# Substitutions in a minibinder against CTP synthetase

The starting design was a 69-residue minibinder that laid its first helix and first strand against CTP synthetase, the enzyme that converts UTP to CTP. All structures and binding outcomes here were estimated computationally, and none has been measured.

Target sequence: MKAIVVGPDRGIVDALESEGVEVISIEGVASGERLEDAGVADADLLVITDAAEATAIPVAREQNADLKTVAYTPDSMPEFVKGVLDLAVDPALLGPETVAEELVEPDS

Starting design: SMLQRLLREILRAFIHAIERHKREGPPGPEFIRLFKDGDHVVVKANGREIGRFAFTDHEGFARFIKSVQ

Structure prediction before any mutation:
């Protein structure tokens, strides 16, 4: 499993790596070129940890229609992610370890 | 804690529903947000509130989890 993480570290990188996930972190603006260079076409998961990085979601889904898209931030997400963002979880409710475990759980 | 177990069950239920939707197509959840609002857990589907539970309302959580599955 391969994940791309965009935004500040909320503990999700370490948690995903502890589950055996290959994690590519993007610092700063996650342009289409940077997402492509990170291997978004072959990734399983995109995690956004700051609503300021929300534009990465539609751009990433254009490059990989099957990508799972998750926001891990206390902030509400802008309307333009509608239809391309699957799930948003508030870090105040669930820690990164629990979220990573559930995201990595085999499809059933 | 009981709250943490219930929140994990809600998360698991929605992840499974999202995976079913992607695999089988509609109907299914579009965009699910779980967030804290004061001493309540709020669940929104595509911006519309579909659940709101005080942290102590374990029975409400349990009923909601069943409704998602």
């Amino acid at each position: 499993m391969k994940a791309i993480v965009v935004g500040p570290d909320r503990g999700i990188v370490d948690a995903l790596e502890s589950e055996g996930v290959e994690v590519i972190s993007i610092e700063g603006v996650a342009s289409g070129e940077r997402l492509e260079d990170a291997g978004v076409a072959d990734a399983d998961l995109l995690v956004i940890t700051d609503a300021a990085e929300a534009t990465a979601i539609p751009v990433a889904r254009e490059q990989n229609a099957d990508l799972k898209t998750v926001a891990y931030t206390p902030d509400s997400m802008p309307e333009f992610v509608k239809g391309v963002l699957d799930l948003a979880v508030d870090p105040a409710l669930l820690g990164p370890e629990t979220v990573a475990e559930e995201l990595v759980e085999p499809d059933s | 804690s009981m709250l943490q177990r219930l929140l994990r069950e809600i998360l698991r239920a929605f992840i499974h529903a999202i995976e079913r939707h992607k695999r089988e197509g509609p109907p299914g959840p579009e965009f699910i947000r779980l967030f804290k609002d004061g001493d309540h857990v709020v669940v929104k589907a595509n911006g519309r509130e579909i659940g709101r539970f005080a942290f102590t309302d374990h029975e409400g959580f349990a009923r909601f989890i069943k409704s998602v599955q």

Along the binder's helix, Leu7, Leu11 and Ile15 covered a hydrophobic patch formed by target Leu87, Leu93, Leu94, Val99 and Leu103. Beside them, binder Arg8, Arg12, Glu19, Lys22 and Arg23 formed salt bridges. The binder's strand paired with the target backbone from Asp86 to Asp90 through Ile32 and Leu34.

## 1. R8H

The first mutant carried R8H in the binder's helix, where Arg8 had rested against target Thr98 and Glu102 and formed salt bridges with Glu101 and Glu102. It was predicted to engage the target about as tightly as the starting design, which remained the running best. His8 kept the packing and replaced the salt bridges with a hydrogen bond to target Glu102, suggesting that a polar contact could stand in for the charge.

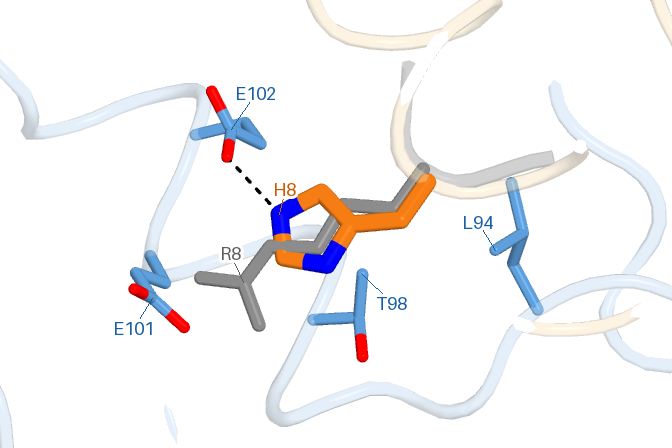
R8H near target Thr98, Glu101 and Glu102, with the old side chain in gray, the new one in orange and target residues in blue. The close-ups each come from a single predicted structure, whose polar contacts are dashed; the text goes by what most predictions agree on, which may be fewer bonds.

## 2. L11V+F31I

In L11V+F31I, both binder residues became smaller and β-branched. Leu11 had contacted target Leu87, Leu94, Val99 and Glu102, while Phe31, in the loop before the strand, had contacted target Met77, Leu85, Leu87 and Ala88. The prediction flagged an affinity loss, and the pair was dropped. Val11 reached only target Leu94, and Ile31 lay against target Val81, Lys82 and Leu85. Reduced hydrophobic coverage was the likely cause, although the two effects could not be separated.

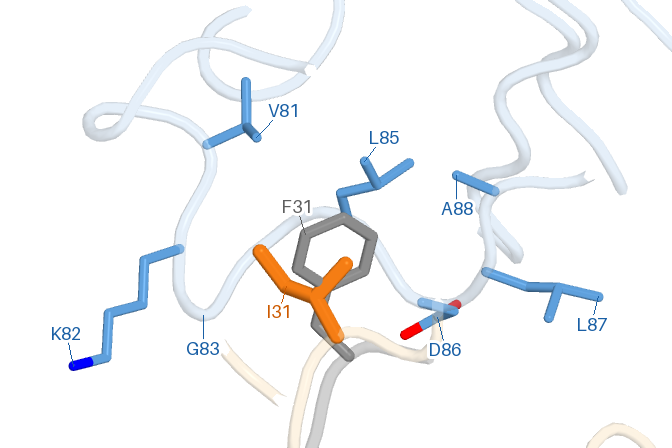
F31I with surrounding target residues, including Val81, Lys82, Leu85, Leu87 and Ala88.

## 3. L34N

L34N placed an amide on the binder's strand, where Leu34 had made backbone hydrogen bonds with target Ala88 and Asp90 and leaned on Leu93. Computationally, this mutant bound far less favorably than the running best and was discarded. It could not be placed reliably on the target, so its contacts were unknown. Asparagine is polar and a poor strand former, and it may have unsettled both the local packing and the backbone pairing.

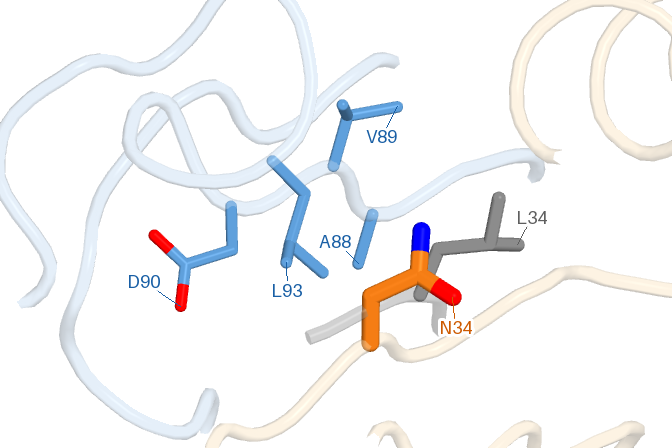
L34N beside target Ala88, Val89, Asp90 and Leu93.

## 4. L11Y

L11Y enlarged binder Leu11, which had sat among target Leu87, Leu94, Val99 and Glu102. Introduced into the running best, it produced a loss in predicted binding and was not kept. Tyr11 retained those neighbors, added target Val89 and Leu103, and hydrogen-bonded to the Val99 backbone, while binder Ile15 lost contact with target Leu87. The ring may have crowded the patch, or burying its hydroxyl may have cost more than the added contacts returned.

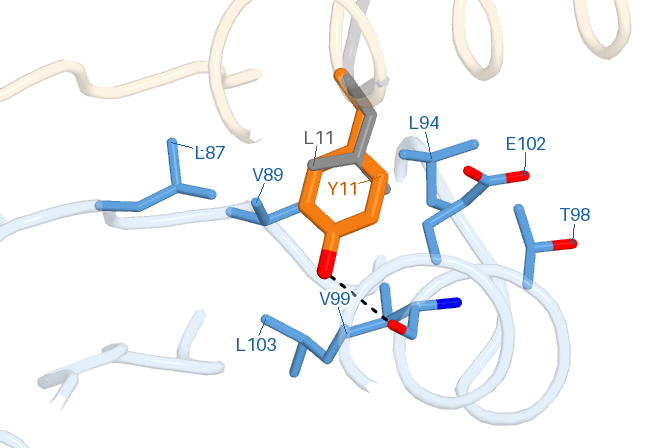
L11Y among target residues including Leu87, Val89, Leu94, Val99 and Leu103.

## 5. I15H

I15H put a polar ring in place of binder Ile15, a helix residue that had touched target Leu87, Glu102 and Leu103. Under this substitution, the computed affinity hardly moved, and the running best was unchanged. His15 gave up target Leu87 but stayed against Glu102 and Leu103 and hydrogen-bonded to Lys68 and Glu102. Binder Arg8 also gained a salt bridge with target Glu105. At this edge of the patch, polar contacts apparently offset the lost hydrophobic packing.

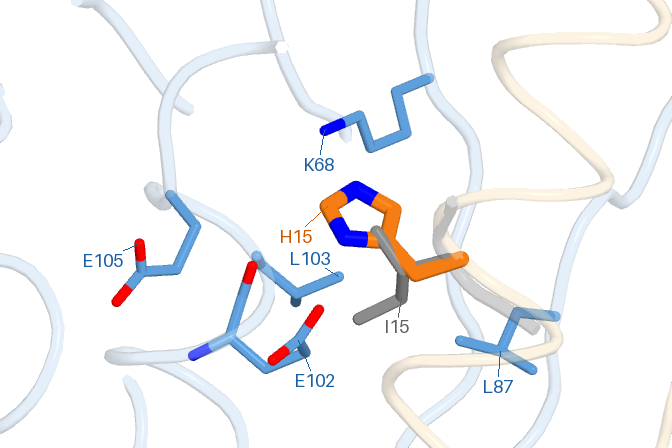
I15H with target Lys68, Leu87, Glu102, Leu103 and Glu105.

## 6. R33L+L34M

R33L+L34M altered adjacent residues of the binder's strand. Arg33 had hydrogen-bonded to the backbone of target Pro74 and contacted Ser76 and Ala88, while the Leu34 side chain had met target Leu93. The mutant was predicted to engage the target less tightly than the running best and was set aside. Leu33 touched only target Ala88, and Met34 kept the backbone pairing but left target Leu93. Binder Phe31 also lost target Leu87 and Ala88. Thinner contact along the strand probably mattered, but neither substitution was tested alone.

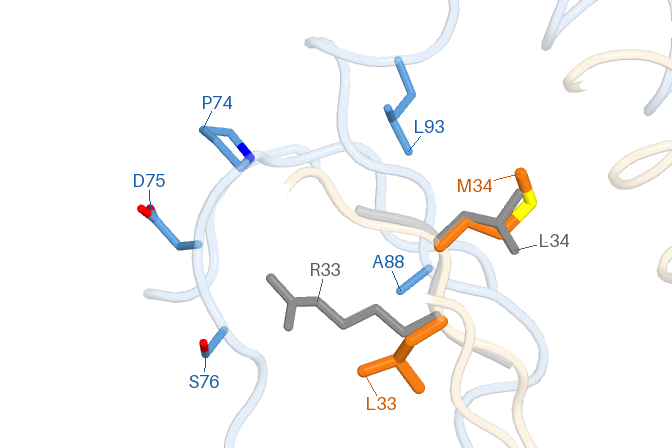
R33L+L34M near target Pro74, Asp75, Ser76, Ala88 and Leu93.

## 7. E19D

E19D shortened an acidic side chain on the binder's helix. Glu19 had formed a salt bridge with target Lys68 but had also lain against the like-charged target Asp107. The prediction flagged an affinity gain, and this mutant became the running best. Asp19 preserved the salt bridge without approaching target Asp107, so relief of charge repulsion was a plausible explanation.

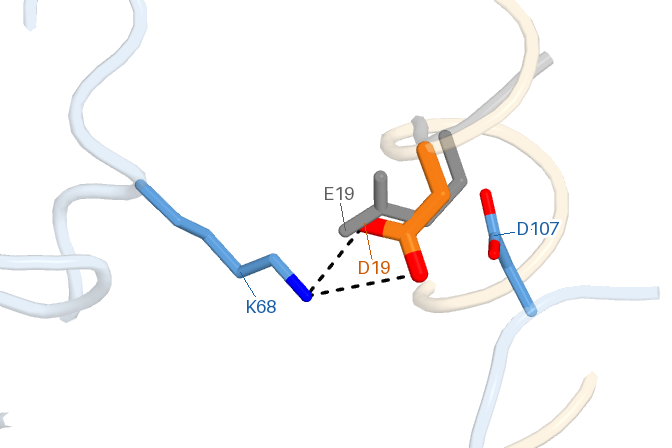
E19D with target Lys68 and Asp107.

## 8. L11N

L11N introduced a polar side chain of similar size at binder Leu11, whose partners had been target Leu87, Leu94, Val99 and Glu102. In the calculations, the mutant bound much less favorably than the running best, and leucine was retained. No dependable bound arrangement emerged. An amide in this largely nonpolar site would probably shed its water without finding enough hydrogen-bond partners in return.

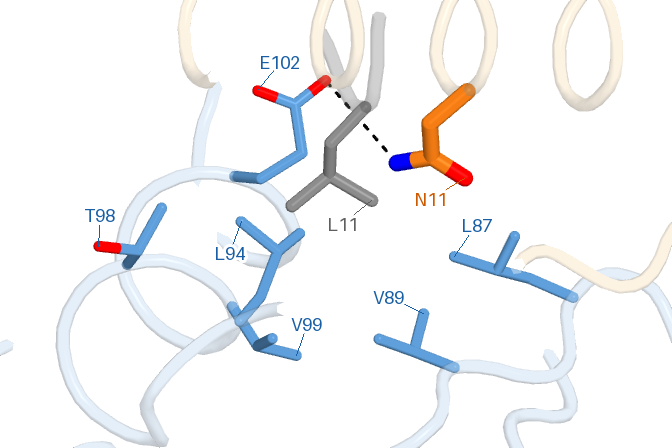
L11N near target residues including Leu87, Val89, Leu94 and Val99.

## 9. F35K

F35K replaced Phe35 of the binder's strand, whose ring had lain against target Asp90. Placed in the running best, it lowered modelled binding and was not carried forward. Lys35 only grazed target Ser76, Asp90 and Leu93 and formed no salt bridge. The flexible lysine apparently gave up the ring's packing without benefiting from the opposite charge nearby.

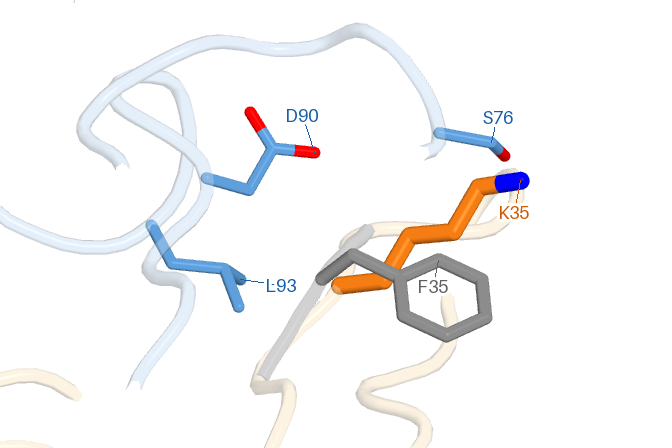
F35K beside target Ser76, Asp90 and Leu93.

## 10. R12L+K22W

R12L+K22W exchanged two positive residues of the binder's helix for hydrophobic ones. In the running best, Arg12 had formed salt bridges with target Glu102 and Glu105. Lys22 had paired with target Asp86, hydrogen-bonded to the Leu67 backbone and touched Lys68, close to Arg61. Under these substitutions, predicted affinity fell sharply, and both were rejected. Leu12 still touched target Glu102, and Trp22 contacted target Lys68 and hydrogen-bonded to Asp86, but the salt bridges at both positions were gone. Lost charge pairing with this acidic surface was the likely cause, with each position's share unresolved.

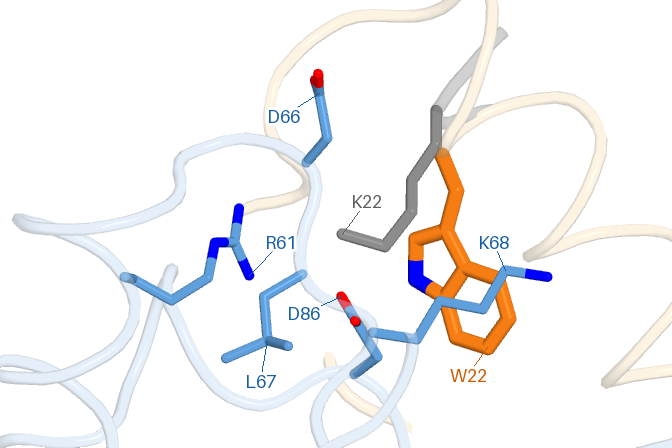
K22W with target Arg61, Asp66, Leu67, Lys68 and Asp86.

## 11. L11P

L11P set a proline in the middle of the binder's helix, where Leu11 had met target Leu87, Leu94, Val99 and Glu102. The mutant was expected to engage the target far less tightly than the running best and was discarded. Its position on the target was too uncertain to assign contacts. Proline lacks the backbone hydrogen-bond donor that a helix needs, so it probably distorted the helix as well as leaving the patch underfilled.

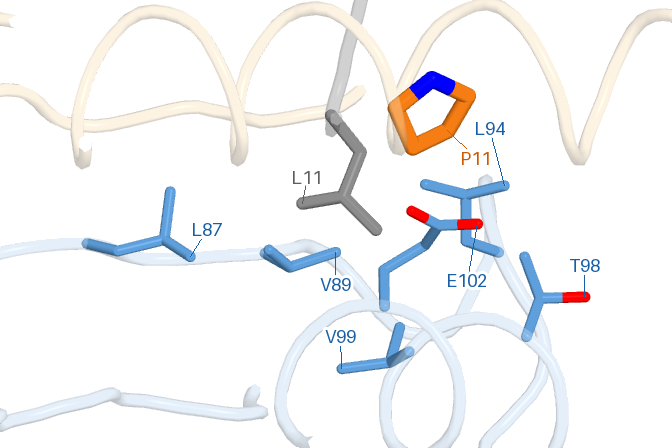
L11P laid onto the earlier design's pose, near target Leu87, Leu94, Val99 and Glu102.

## 12. D19E+F61M

D19E+F61M restored glutamate at binder position 19 and altered the binder's second helix. Asp19 had paired with target Lys68, whereas Phe61 had made no consistent contact with the target. The calculation flagged an affinity gain, making this mutant the running best. Glu19 kept the salt bridge, this time without a close approach to target Asp107. Met61 had no regular target partner either, but binder Phe55 now reached target Leu93.

This mutant differed from the starting design only by F61M and ranked above it, which pointed to the methionine as beneficial. It may have adjusted packing within the binder, although the contacts did not establish how.

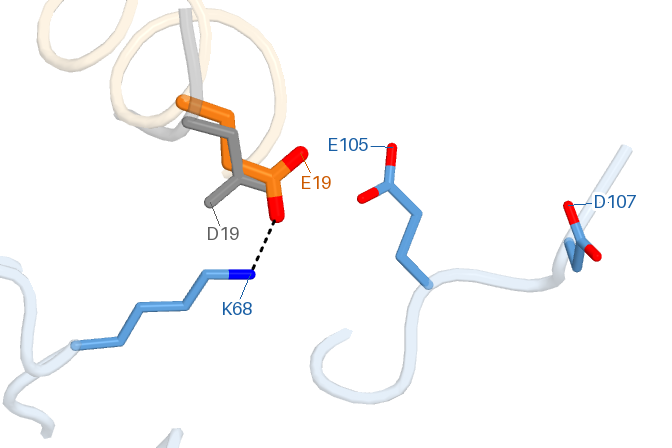
D19E with target Lys68, Glu105 and Asp107.

## 13. K22R

K22R conserved the charge of binder Lys22, which had formed a salt bridge with target Asp86 near the like-charged Arg61. Computationally, the mutant bound comparably to the running best, so lysine stayed. Arg22 kept the bridge and added hydrogen bonds to the backbone of target Ala65, Asp66 and Leu67. It remained near target Arg61, however, and binder Glu19 again lay close to target Asp107. Either positive residue seemed adequate, with no net benefit from the extra bonds.

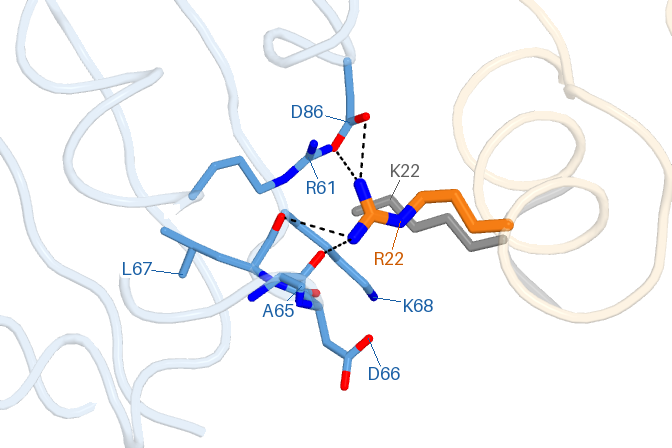
K22R among target residues including Arg61, Ala65, Asp66, Leu67 and Asp86.

## 14. E30L

E30L made a binder loop position hydrophobic, where Glu30 had only brushed target Asp86. Introduced into the running best, it produced a gain in predicted binding and was carried forward. Leu30 itself made only glancing contact with target Leu85 and Asp86, while binder Pro29 settled against target Gly83. With so little direct packing, the benefit may have come from removing a negative charge near target Asp86 or from a shift in the loop.

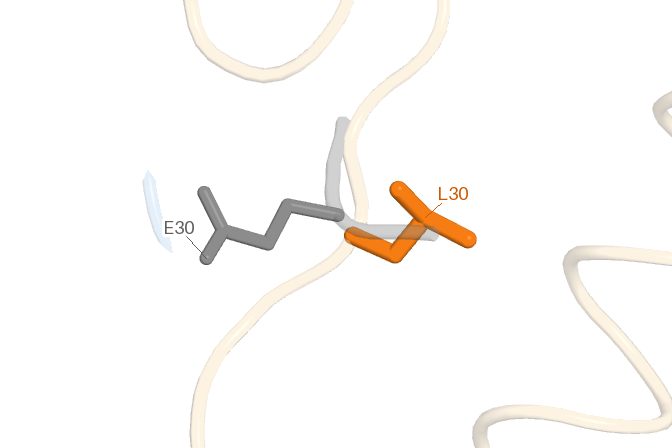
E30L, with no target residue close enough to be drawn.

## 15. L7F

L7F placed an aromatic ring near the start of the binder's helix, where Leu7 had rested on target Leu93 and Leu94. Under this substitution, modelled affinity stayed about level, and the running best was retained. Phe7 contacted the same target leucines, suggesting that the site accepted a larger hydrophobic group but offered it nothing further.

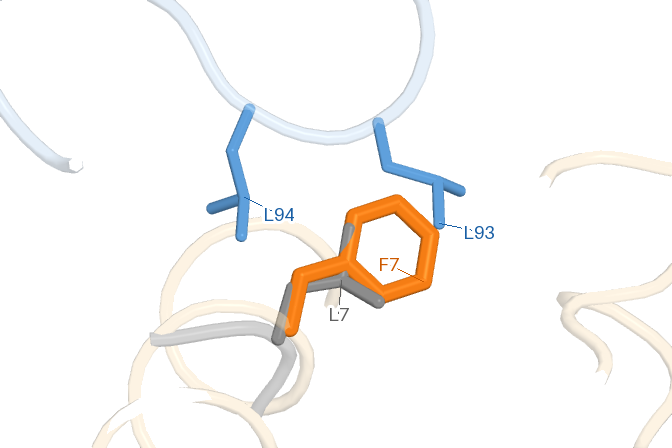
L7F beside target Leu93 and Leu94.

## 16. H16T

H16T shortened His16 of the binder's helix, which had lain against target Asp107. The mutant was predicted to engage the target about as tightly as the running best and was not adopted. Thr16 scarcely reached target Asp107, implying that this peripheral contact contributed little.

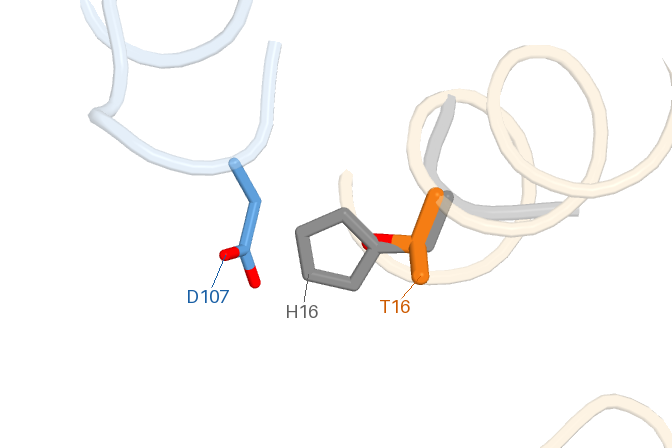
H16T near target Asp107.

## The best design and what the target favored

The best design overall was mutant 14, which carried E30L+F61M relative to the start, the earlier E19D having been reversed. Its predicted binding was far better than that of the starting design, and its interface was modelled with confidence.

Final design: SMLQRLLREILRAFIHAIERHKREGPPGPLFIRLFKDGDHVVVKANGREIGRFAFTDHEGMARFIKSVQ

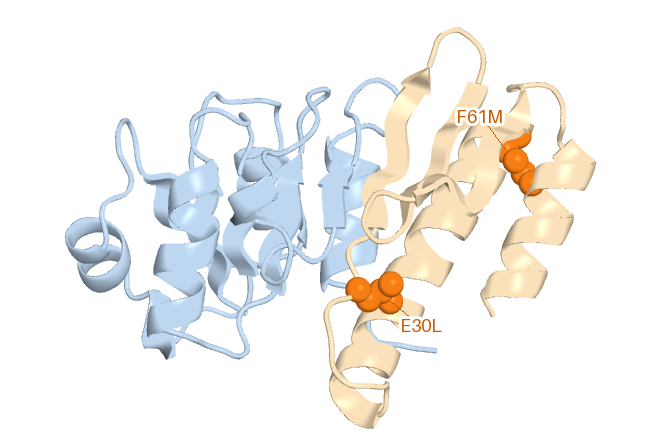
The final complex, with the target in pale blue, the binder in pale orange and the side chains of E30L+F61M as orange spheres.

The predictions favored a binder helix with a hydrophobic face over target Leu87, Leu93, Leu94 and Val99, centered on leucine at position 11. Binder position 7 accepted leucine or phenylalanine, and position 15 isoleucine or histidine. Alongside, they favored a strand paired through Ile32 and Leu34 with target Asp86 to Asp90. Binder Leu34 and Phe35 were each preferred to the polar replacement tried, whereas support for Phe31 and Arg33 came only from double mutants.

Around this core, the predictions favored complementary charges: an acid at binder position 19 facing target Lys68 and, judged as a pair, positive residues at positions 12 and 22 facing target Glu102 and Asp86. Binder positions 8 and 16 tolerated the polar alternatives tried. The lasting computed gains came from Leu30 at the binder's rim and Met61 away from the interface. The changes to avoid, by these predictions, were a polar, bulky or helix-breaking residue at binder position 11, asparagine at 34, lysine at 35, and removal of the positive charges at 12 and 22 together.